A phenylalanine on a helix of the bacterial secretion system apparatus protein SsaM was the most distinctive residue of the binding site, with five side chains of the starting nanobody gathered around it. All structures and binding effects described here were predicted computationally, and experiments might show otherwise.

Target sequence: MDWDLITERNIQLFIQLAGLAERPLATNMFWRQGQYETYLNYHNGRIHLCQILKQTFLDEELLFKALANWKPAAFQGIPQRLFLLRDGLAMSCSPPLSSSAELWLRLHHRQIKFLESQCVHG

Starting nanobody: EVQLVESGGGLVQPGRSLTLSCAASGSTSSTDLEGWYRQAPGKQRELVAAIYRSKTYYADSVKGRFTISRDNAKNSIYLQMNSLRPEDTALYYCARIPLEDLDKTYWGQGTQVTVSS

The predicted pose of the binder on its target:
Amino acid sequence: MDWDLITERNIQLFIQLAGLAERPLATNMFWRQGQYETYLNYHNGRIHLCQILKQTFLDEELLFKALANWKPAAFQGIPQRLFLLRDGLAMSCSPPLSSSAELWLRLHHRQIKFLESQCVHG
Amino acid sequence: EVQLVESGGGLVQPGRSLTLSCAASGSTSSTDLEGWYRQAPGKQRELVAAIYRSKTYYADSVKGRFTISRDNAKNSIYLQMNSLRPEDTALYYCARIPLEDLDKTYWGQGTQVTVSS
């Protein structure tokens, strides 16, 4: 592992707070919960958080609906990237490693809420 | 850097039509999502219509009445608004949304559309 003990503790705390299944820590981790896949990766001194809403049929309308209420301030100034995948809609970001597990948790929940908005009234 | 300038808003009677225009200046990407949002007093901003590559989207409240289009040569998008209703009254914003960095979304200043008797 390329990370220090503080980073390791933050990753473990994030996993606990997000309710993700505990497992041996790795630089690339993934969880599946219902229609969602959660990825936490560490690379080159950065954390990468990615949430994927899985769909059996991809429709570009998912993209438009997810952006229906888009506002830049929703993610605490952490830039978000949106991907249209063959089997889902994904959102990812890279918060600074110096940031807290609580920030990562808020980003994780905001990503889920953003992706869910495509299926709910505005 | 990109600047977006809307035009074409105004005061109109119900049942009439308006065309909104949004001209982009500066360097832009053909892969950005482009759209029209609106915000009425006391309400949240909502996506009205959007275009991405060859696909268009319309909010349920405007389907069949509004049409979005793009003129690549003028680097502009348009919103044709037919059969206007009082509930269409809002400040209309164009936006250009880079999917690889949503925080770099460009917004216009907005153009007011008022539909009243």

Residues were numbered sequentially along each chain, not by an antibody scheme, and all mutations were in the binder. Binder L33, A50, Y52, K55 and Y57 surrounded the phenylalanine, target F64, while CDR3 reached target W70 and the stretch from P79 to L82. The starting design was the first running best.

## Trial 1: Y57I/E100D

Y57 in CDR2 lay against target E61 and F64, while E100 in CDR3 only grazed target Q80 and R81. Y57I/E100D was expected to weaken the complex greatly. The variant could not be placed reliably on the target. Losing the tyrosine's packing seemed the likelier cause, although the pair did not separate the two effects.

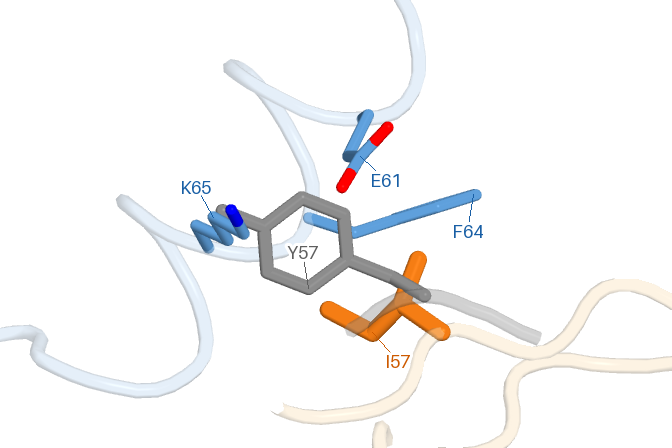
Y57I is shown with the old side chain in gray, the new one in orange and target E61, F64 and K65 in blue. Only one of the repeated predictions is pictured each time, with dashes for its possible hydrogen bonds; the text counts only contacts that most of the models share.

## Trial 2: L33I/Y57G

L33 in CDR1 touched target L63, F64 and L67, and Y57 met target E61 and F64. When L33I/Y57G was introduced, the modelled complex was far weaker, with no dependable binding arrangement. Glycine removed a side chain entirely and isoleucine moved a branch toward the backbone, so either could have loosened the fit around target F64.

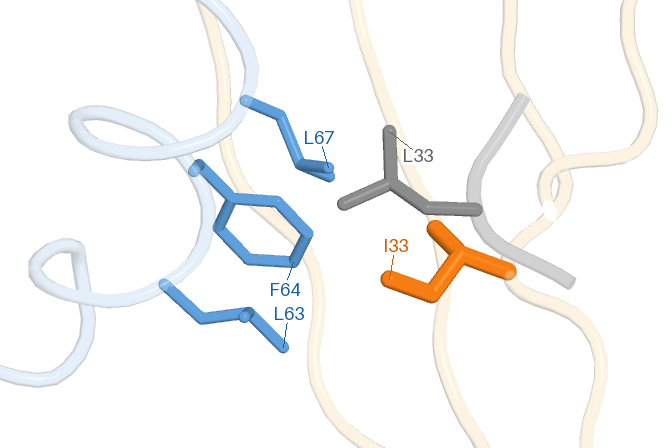
L33I is shown beside target L63, F64 and L67.

## Trial 3: L99E/L102V

In CDR3, L99 contacted target L63, and L102 contacted target L67, W70 and Q80. Their backbones were hydrogen-bonded to those of target L82 and Q80, respectively. With L99E/L102V in place, predicted engagement was far worse than for the running best, and the binder's position was uncertain. A charge in nonpolar surroundings and a shortened hydrophobic side chain were both plausible causes.

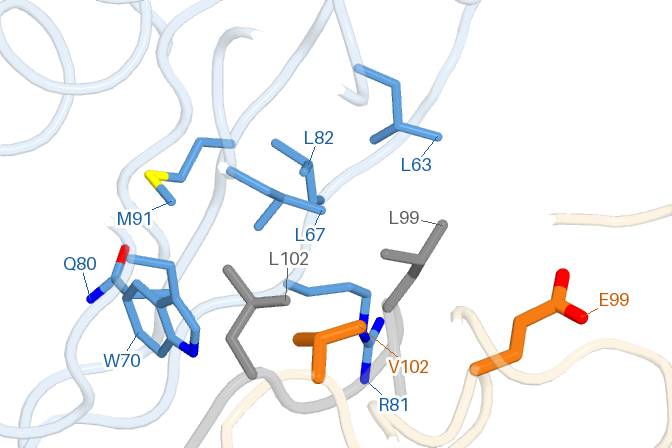
L99E/L102V is laid onto the earlier design's pose, near target L63, L67, W70, Q80 and L82.

## Trial 4: L99I

L99I changed only the leucine beside target L63 and L82. Next to the running best, this variant was predicted to bind far worse, and its contacts could not be assigned. Because the two isomers share size and hydrophobicity, the result suggested that side-chain shape mattered here.

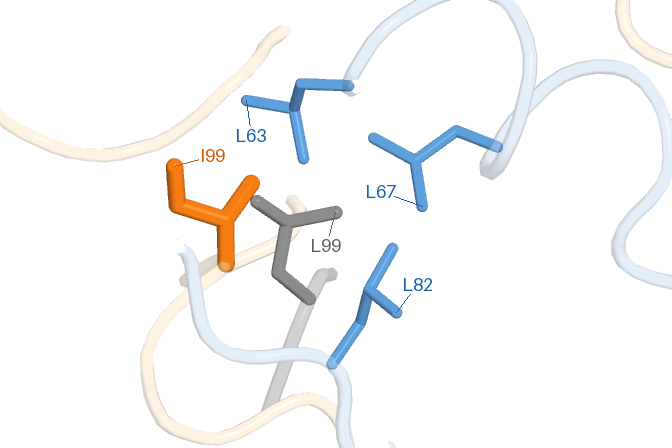
L99I is shown with target L63, L67 and L82.

## Trial 5: Y57D

Y57D put a short acidic side chain in place of the ring resting on target E61 and F64. The mutation was expected to weaken the complex. No reliable geometry emerged, but aspartate probably covered the target phenylalanine poorly and may have been repelled by the glutamate.

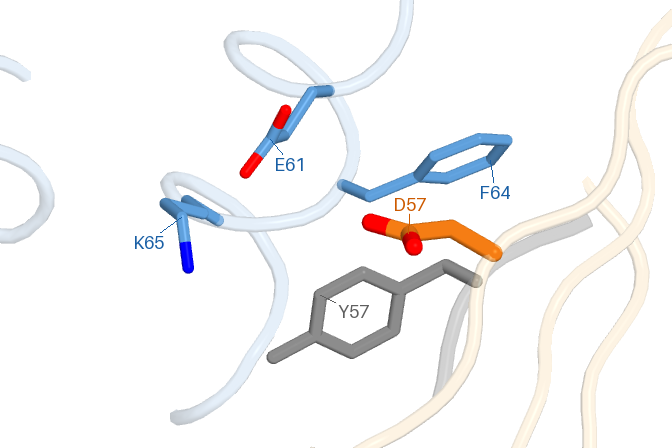
Y57D is shown near target E61, F64 and K65.

## Trial 6: A50F

The methyl group of A50 in CDR2 touched target F64. When A50F was introduced, the computed complex was weaker and lacked a well-defined arrangement. Aromatic rings can pack favorably together, but there was probably too little room here for another.

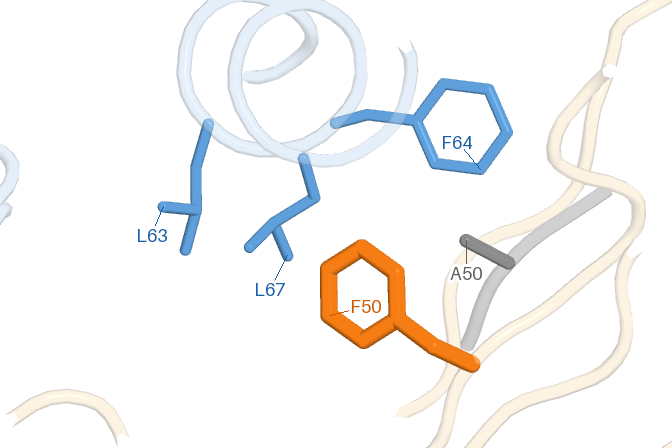
A50F is shown alongside target L63, F64 and L67.

## Trial 7: Y52I/T56D

In CDR2, Y52 rested on target L63 and F64, whereas T56 scarcely reached F64. With Y52I/T56D in place, the target was predicted to be engaged worse than by the running best.

I52 kept both contacts and added target E60, while D56 made no stable contact. Binder L47 gained target F64 and L67, and binder R53 gained target E60. However, binder L33 lost target L63 and F64, and binder Y37 lost its hydrogen bond to the target L67 backbone. These losses may have outweighed the gains, though neither mutation could be singled out.

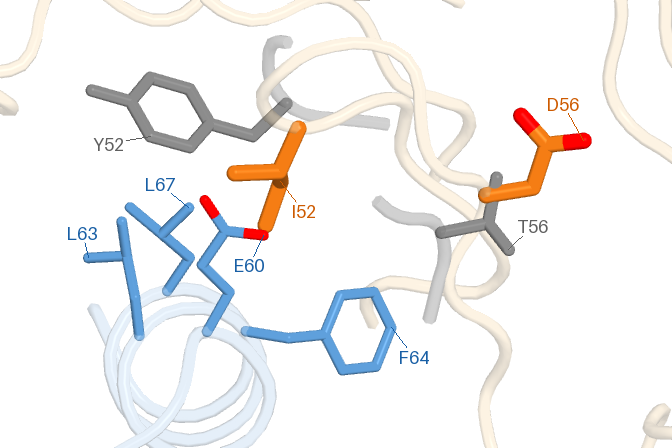
Y52I/T56D is shown with target E60, L63, F64 and L67.

## Trial 8: Y57F

Y57F removed only the hydroxyl from the ring contacting target E61 and F64. Compared with the running best, the variant had far worse predicted binding and no trustworthy placement. An aromatic ring alone was apparently insufficient. No hydrogen bond to the target had been identified for the hydroxyl, so the contacts did not explain this loss or why aspartate had cost less.

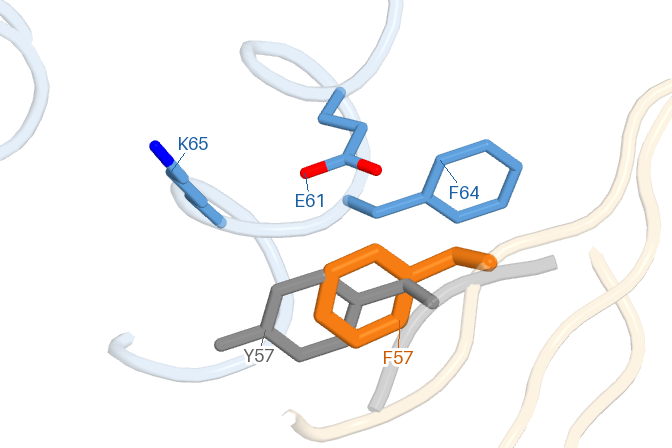
Y57F is shown beside target E61, F64 and K65.

## Trial 9: T56Y

T56 lay at the edge of the interface, just brushing target F64. T56Y was expected to leave the strength of the complex about unchanged, and it was not kept. Y56 also made only marginal contact, which probably explained why its bulk was tolerated. Binder L47 gained contact with target F64, binder K55 lost it, and binder L102 lost target L67.

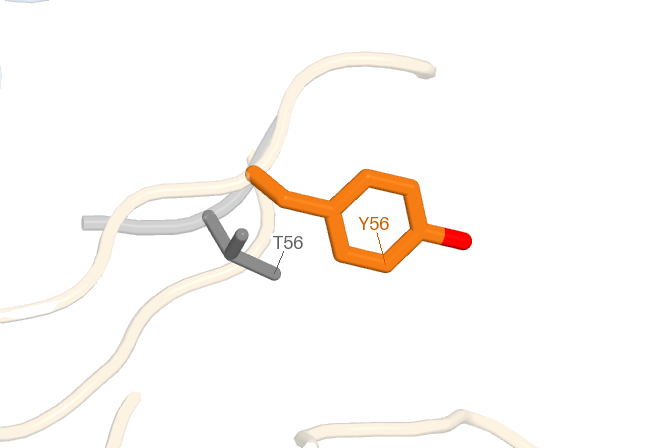
T56Y is shown with no target residue close enough to be drawn.

## Trial 10: D103Q

D103 in CDR3 lay against target P79. When D103Q was introduced, the modelled complex was tighter, and this variant became the running best.

Q103 contacted target G77 instead, while binder D101 took up target P79 and binder I97 gained target L67. Exchanging a charge for a longer, neutral amide may have let the acidic CDR3 settle more closely, spreading the benefit to its neighbors. D103Q was carried forward.

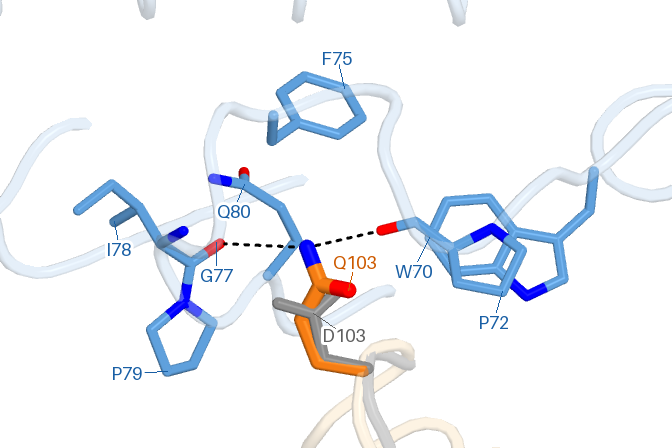
D103Q is shown by the target loop that includes W70, F75, G77, P79 and Q80.

## Trial 11: Y57V

In the new running best, Y57 still rested on target F64. With Y57V in place, computed engagement of the target was far worse, and no clear binding mode remained. Valine probably could not replace the tyrosine's broad, polar-tipped ring, consistent with the earlier substitutions here.

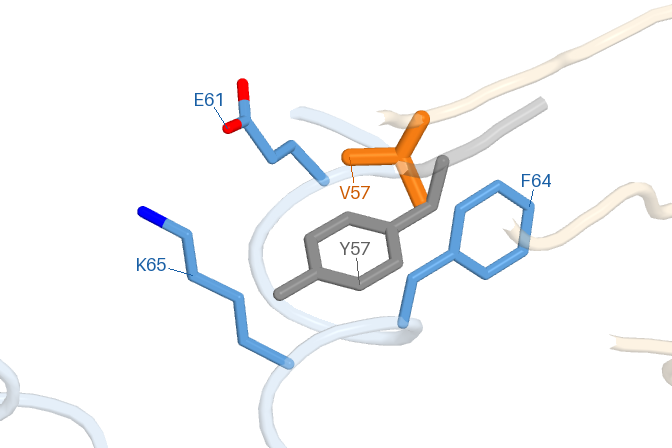
Y57V is shown with target E61, F64 and K65.

## Trial 12: L99F

L99F enlarged the residue that touched target L63 and shared a backbone hydrogen bond with target L82. Next to the running best, the variant was predicted to bind far worse and could not be positioned with confidence. The rigid ring may have fitted poorly in a space suited to leucine.

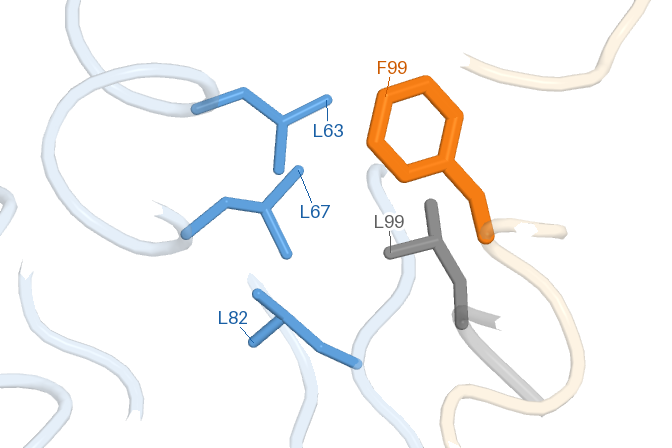
L99F is shown near target L63, L67 and L82.

## Trial 13: Y57I/D101G

Y57 contacted target F64, and D101 contacted target P79. Y57I/D101G was expected to weaken the complex greatly, and the new contacts were unresolved. Loss of the tyrosine could have sufficed, although glycine may also have made CDR3 too flexible.

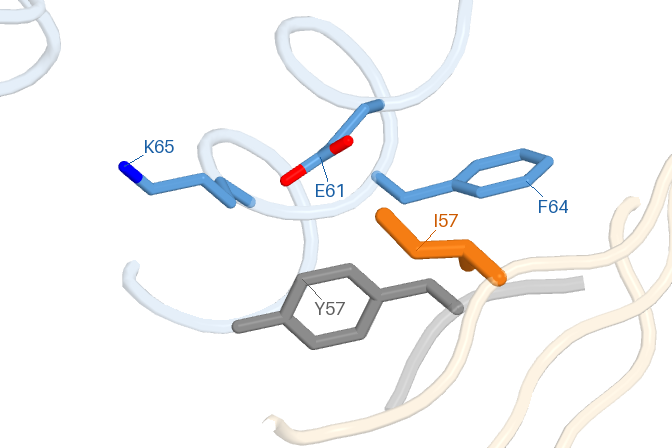
Y57I is shown alongside target E61, F64 and K65.

## Trial 14: L99V/Q103S

L99 met target L63 and the backbone of target L82, while Q103 touched target G77. When L99V/Q103S was introduced, the predicted complex was weaker.

The binder shifted on the target. V99 retained target L63 but lost the backbone bond, and S103 only skimmed target Q80. Binder D101 left target P79 for a salt bridge with target R81, while binder Y37 and L102 lost their hydrogen bonds to target L67 and Q80. The salt bridge apparently did not compensate for the lost bonds to the target backbone.

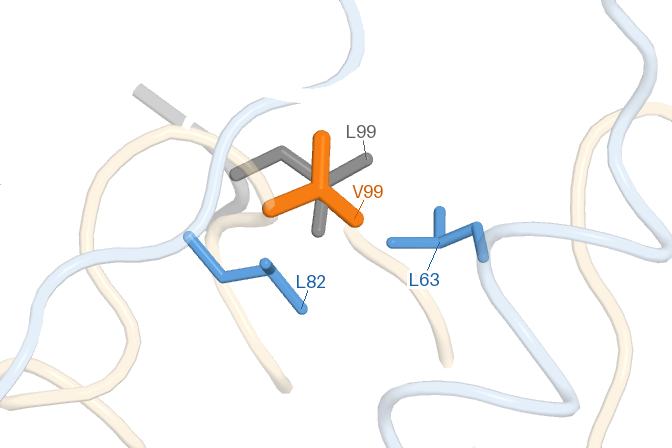
L99V is shown near target L63 and L82, with the old binder laid onto the new pose.

## Trial 15: L99V

L99V alone shortened the leucine touching target L63, leaving binder Q103 intact. With this mutation in place, the target was predicted to be engaged far worse than by the running best, without a reliable orientation. Valine, like isoleucine, branches next to the backbone and probably could not reproduce leucine's fit. The contacts did not establish why the loss had been smaller alongside Q103S.

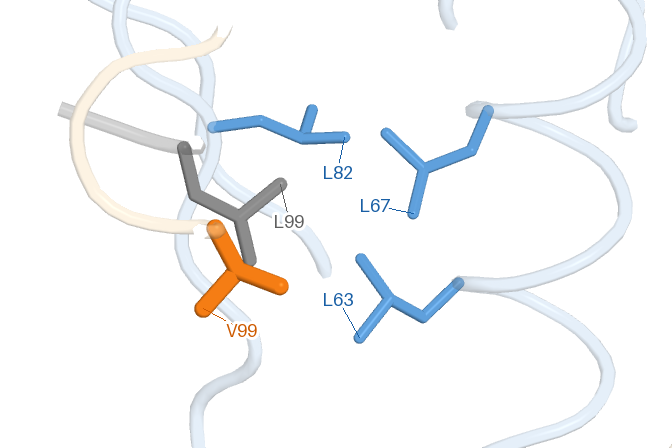
L99V is shown with target L63, L67 and L82.

## Trial 16: Y52M/L99N

Y52 and L99 both touched target L63, with Y52 also meeting target F64 and L99 bonding to target L82. Relative to the running best, Y52M/L99N had far worse modelled binding and an uncertain geometry. Polar asparagine was a likely contributor, given the sensitivity of position 99, but the methionine's effect was not isolated.

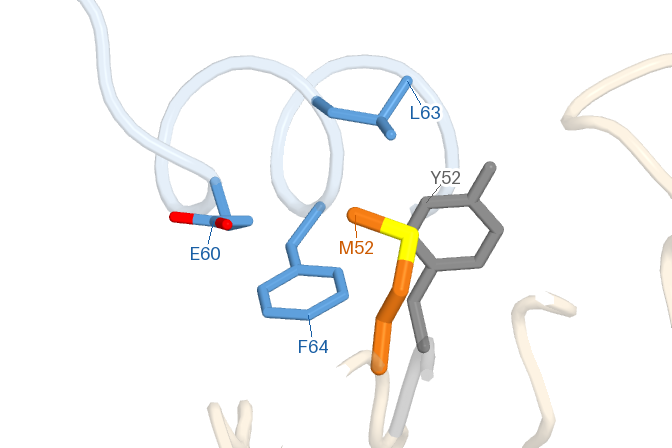
Y52M is shown beside target E60, L63 and F64.

## Trial 17: L99F/Q103D

L99 adjoined target L63 and L82, and Q103 lay against target G77. L99F/Q103D was expected to weaken the complex greatly, and it yielded no credible arrangement. Both residues had been disfavored separately, and restoring the original aspartate evidently did not rescue the phenylalanine.

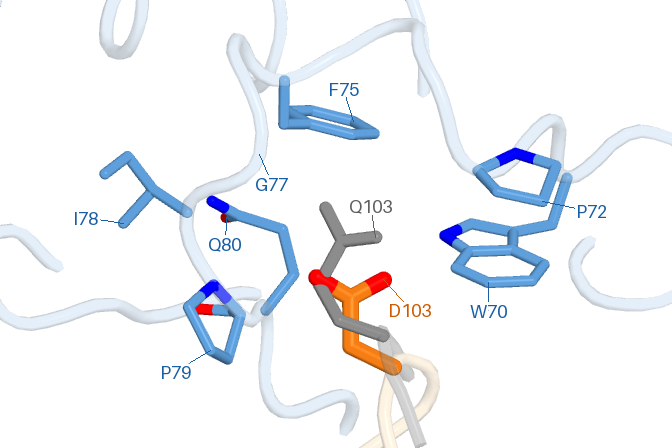
Q103D is shown near target W70, F75, G77, P79 and Q80.

## Trial 18: I51P/L102Y

I51 in CDR2 hardly reached target F64, whereas L102 contacted target W70, Q80 and L82 and bonded to the Q80 backbone. When I51P/L102Y was introduced, the computed complex was far weaker and its interface was undefined. Proline may have distorted the strand supporting CDR2, or tyrosine may have crowded the space beside target W70.

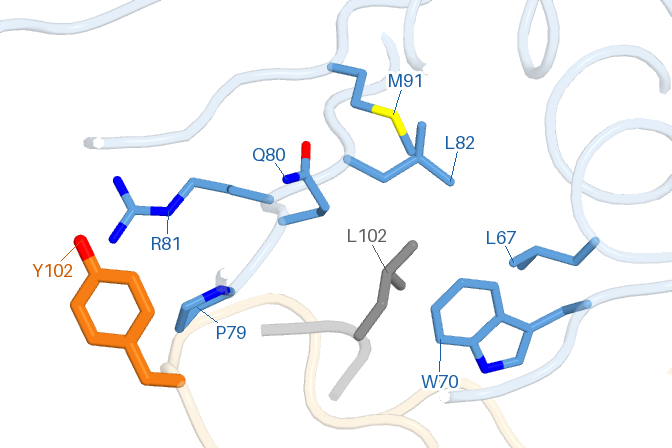
L102Y is laid onto the earlier design's pose, near target L67, W70, Q80 and L82.

## Trial 19: Y52W/K55S

Y52 lay on target L63 and F64, and K55 lay against target E60 and F64. With Y52W/K55S in place, predicted engagement was better than for the running best, and both mutations were kept.

W52 retained target L63 and F64, while S55 formed a hydrogen bond to target E60 and still touched target F64. The larger ring may have covered the hydrophobic patch more fully, and serine may have supplied a better-placed polar contact than the flexible lysine. Neither mutation was tested alone.

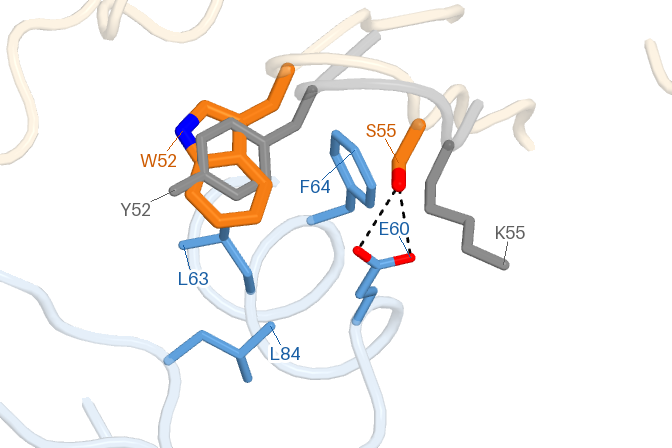
Y52W/K55S is shown with target E60, L63, F64 and L84.

## The resulting design

The overall best design carried Y52W/K55S/D103Q. It was predicted to bind far better than the starting nanobody, although confidence in its modelled interface was only moderate.

Final sequence: EVQLVESGGGLVQPGRSLTLSCAASGSTSSTDLEGWYRQAPGKQRELVAAIWRSSTYYADSVKGRFTISRDNAKNSIYLQMNSLRPEDTALYYCARIPLEDLQKTYWGQGTQVTVSS

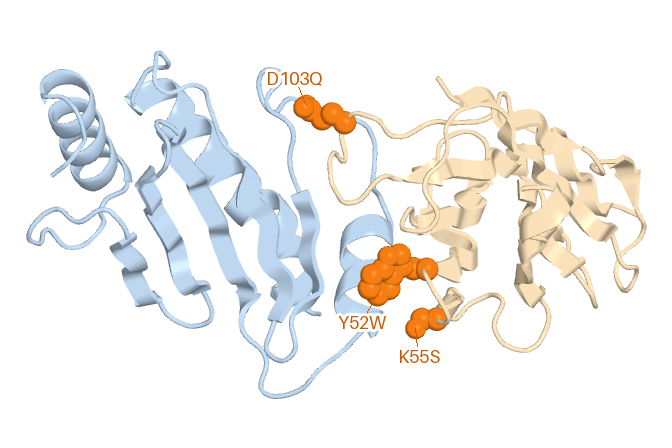
The final complex is shown with the target in pale blue, the binder in pale orange and the Y52W/K55S/D103Q side chains as orange spheres.

## What the predictions favored

The predictions favored close hydrophobic coverage of target L63, F64 and L67. On the binder, this meant leucine at 33, a small residue at 50, a large aromatic at 52 and specifically tyrosine at 57. The best combination paired W52 with S55, which hydrogen-bonded to target E60. Binder framework residues Y37 and L47 added hydrogen bonds to the backbones of target L67 and A68.

In CDR3, the favored design kept leucines at 99 and 102, combining nonpolar packing with backbone bonds to target L82 and Q80, although position 102 was never varied alone. Binder I97, D101 and T105 contacted target L67, P79 and W70, respectively. Glutamine was preferred to aspartate at 103, perhaps indirectly, since it was not among the main contacts of the final interface.

The predictions argued against adding bulk at binder position 50, giving up the hydrogen bonds to the target backbone, or replacing binder Y57 or L99, even with residues as similar as phenylalanine and isoleucine.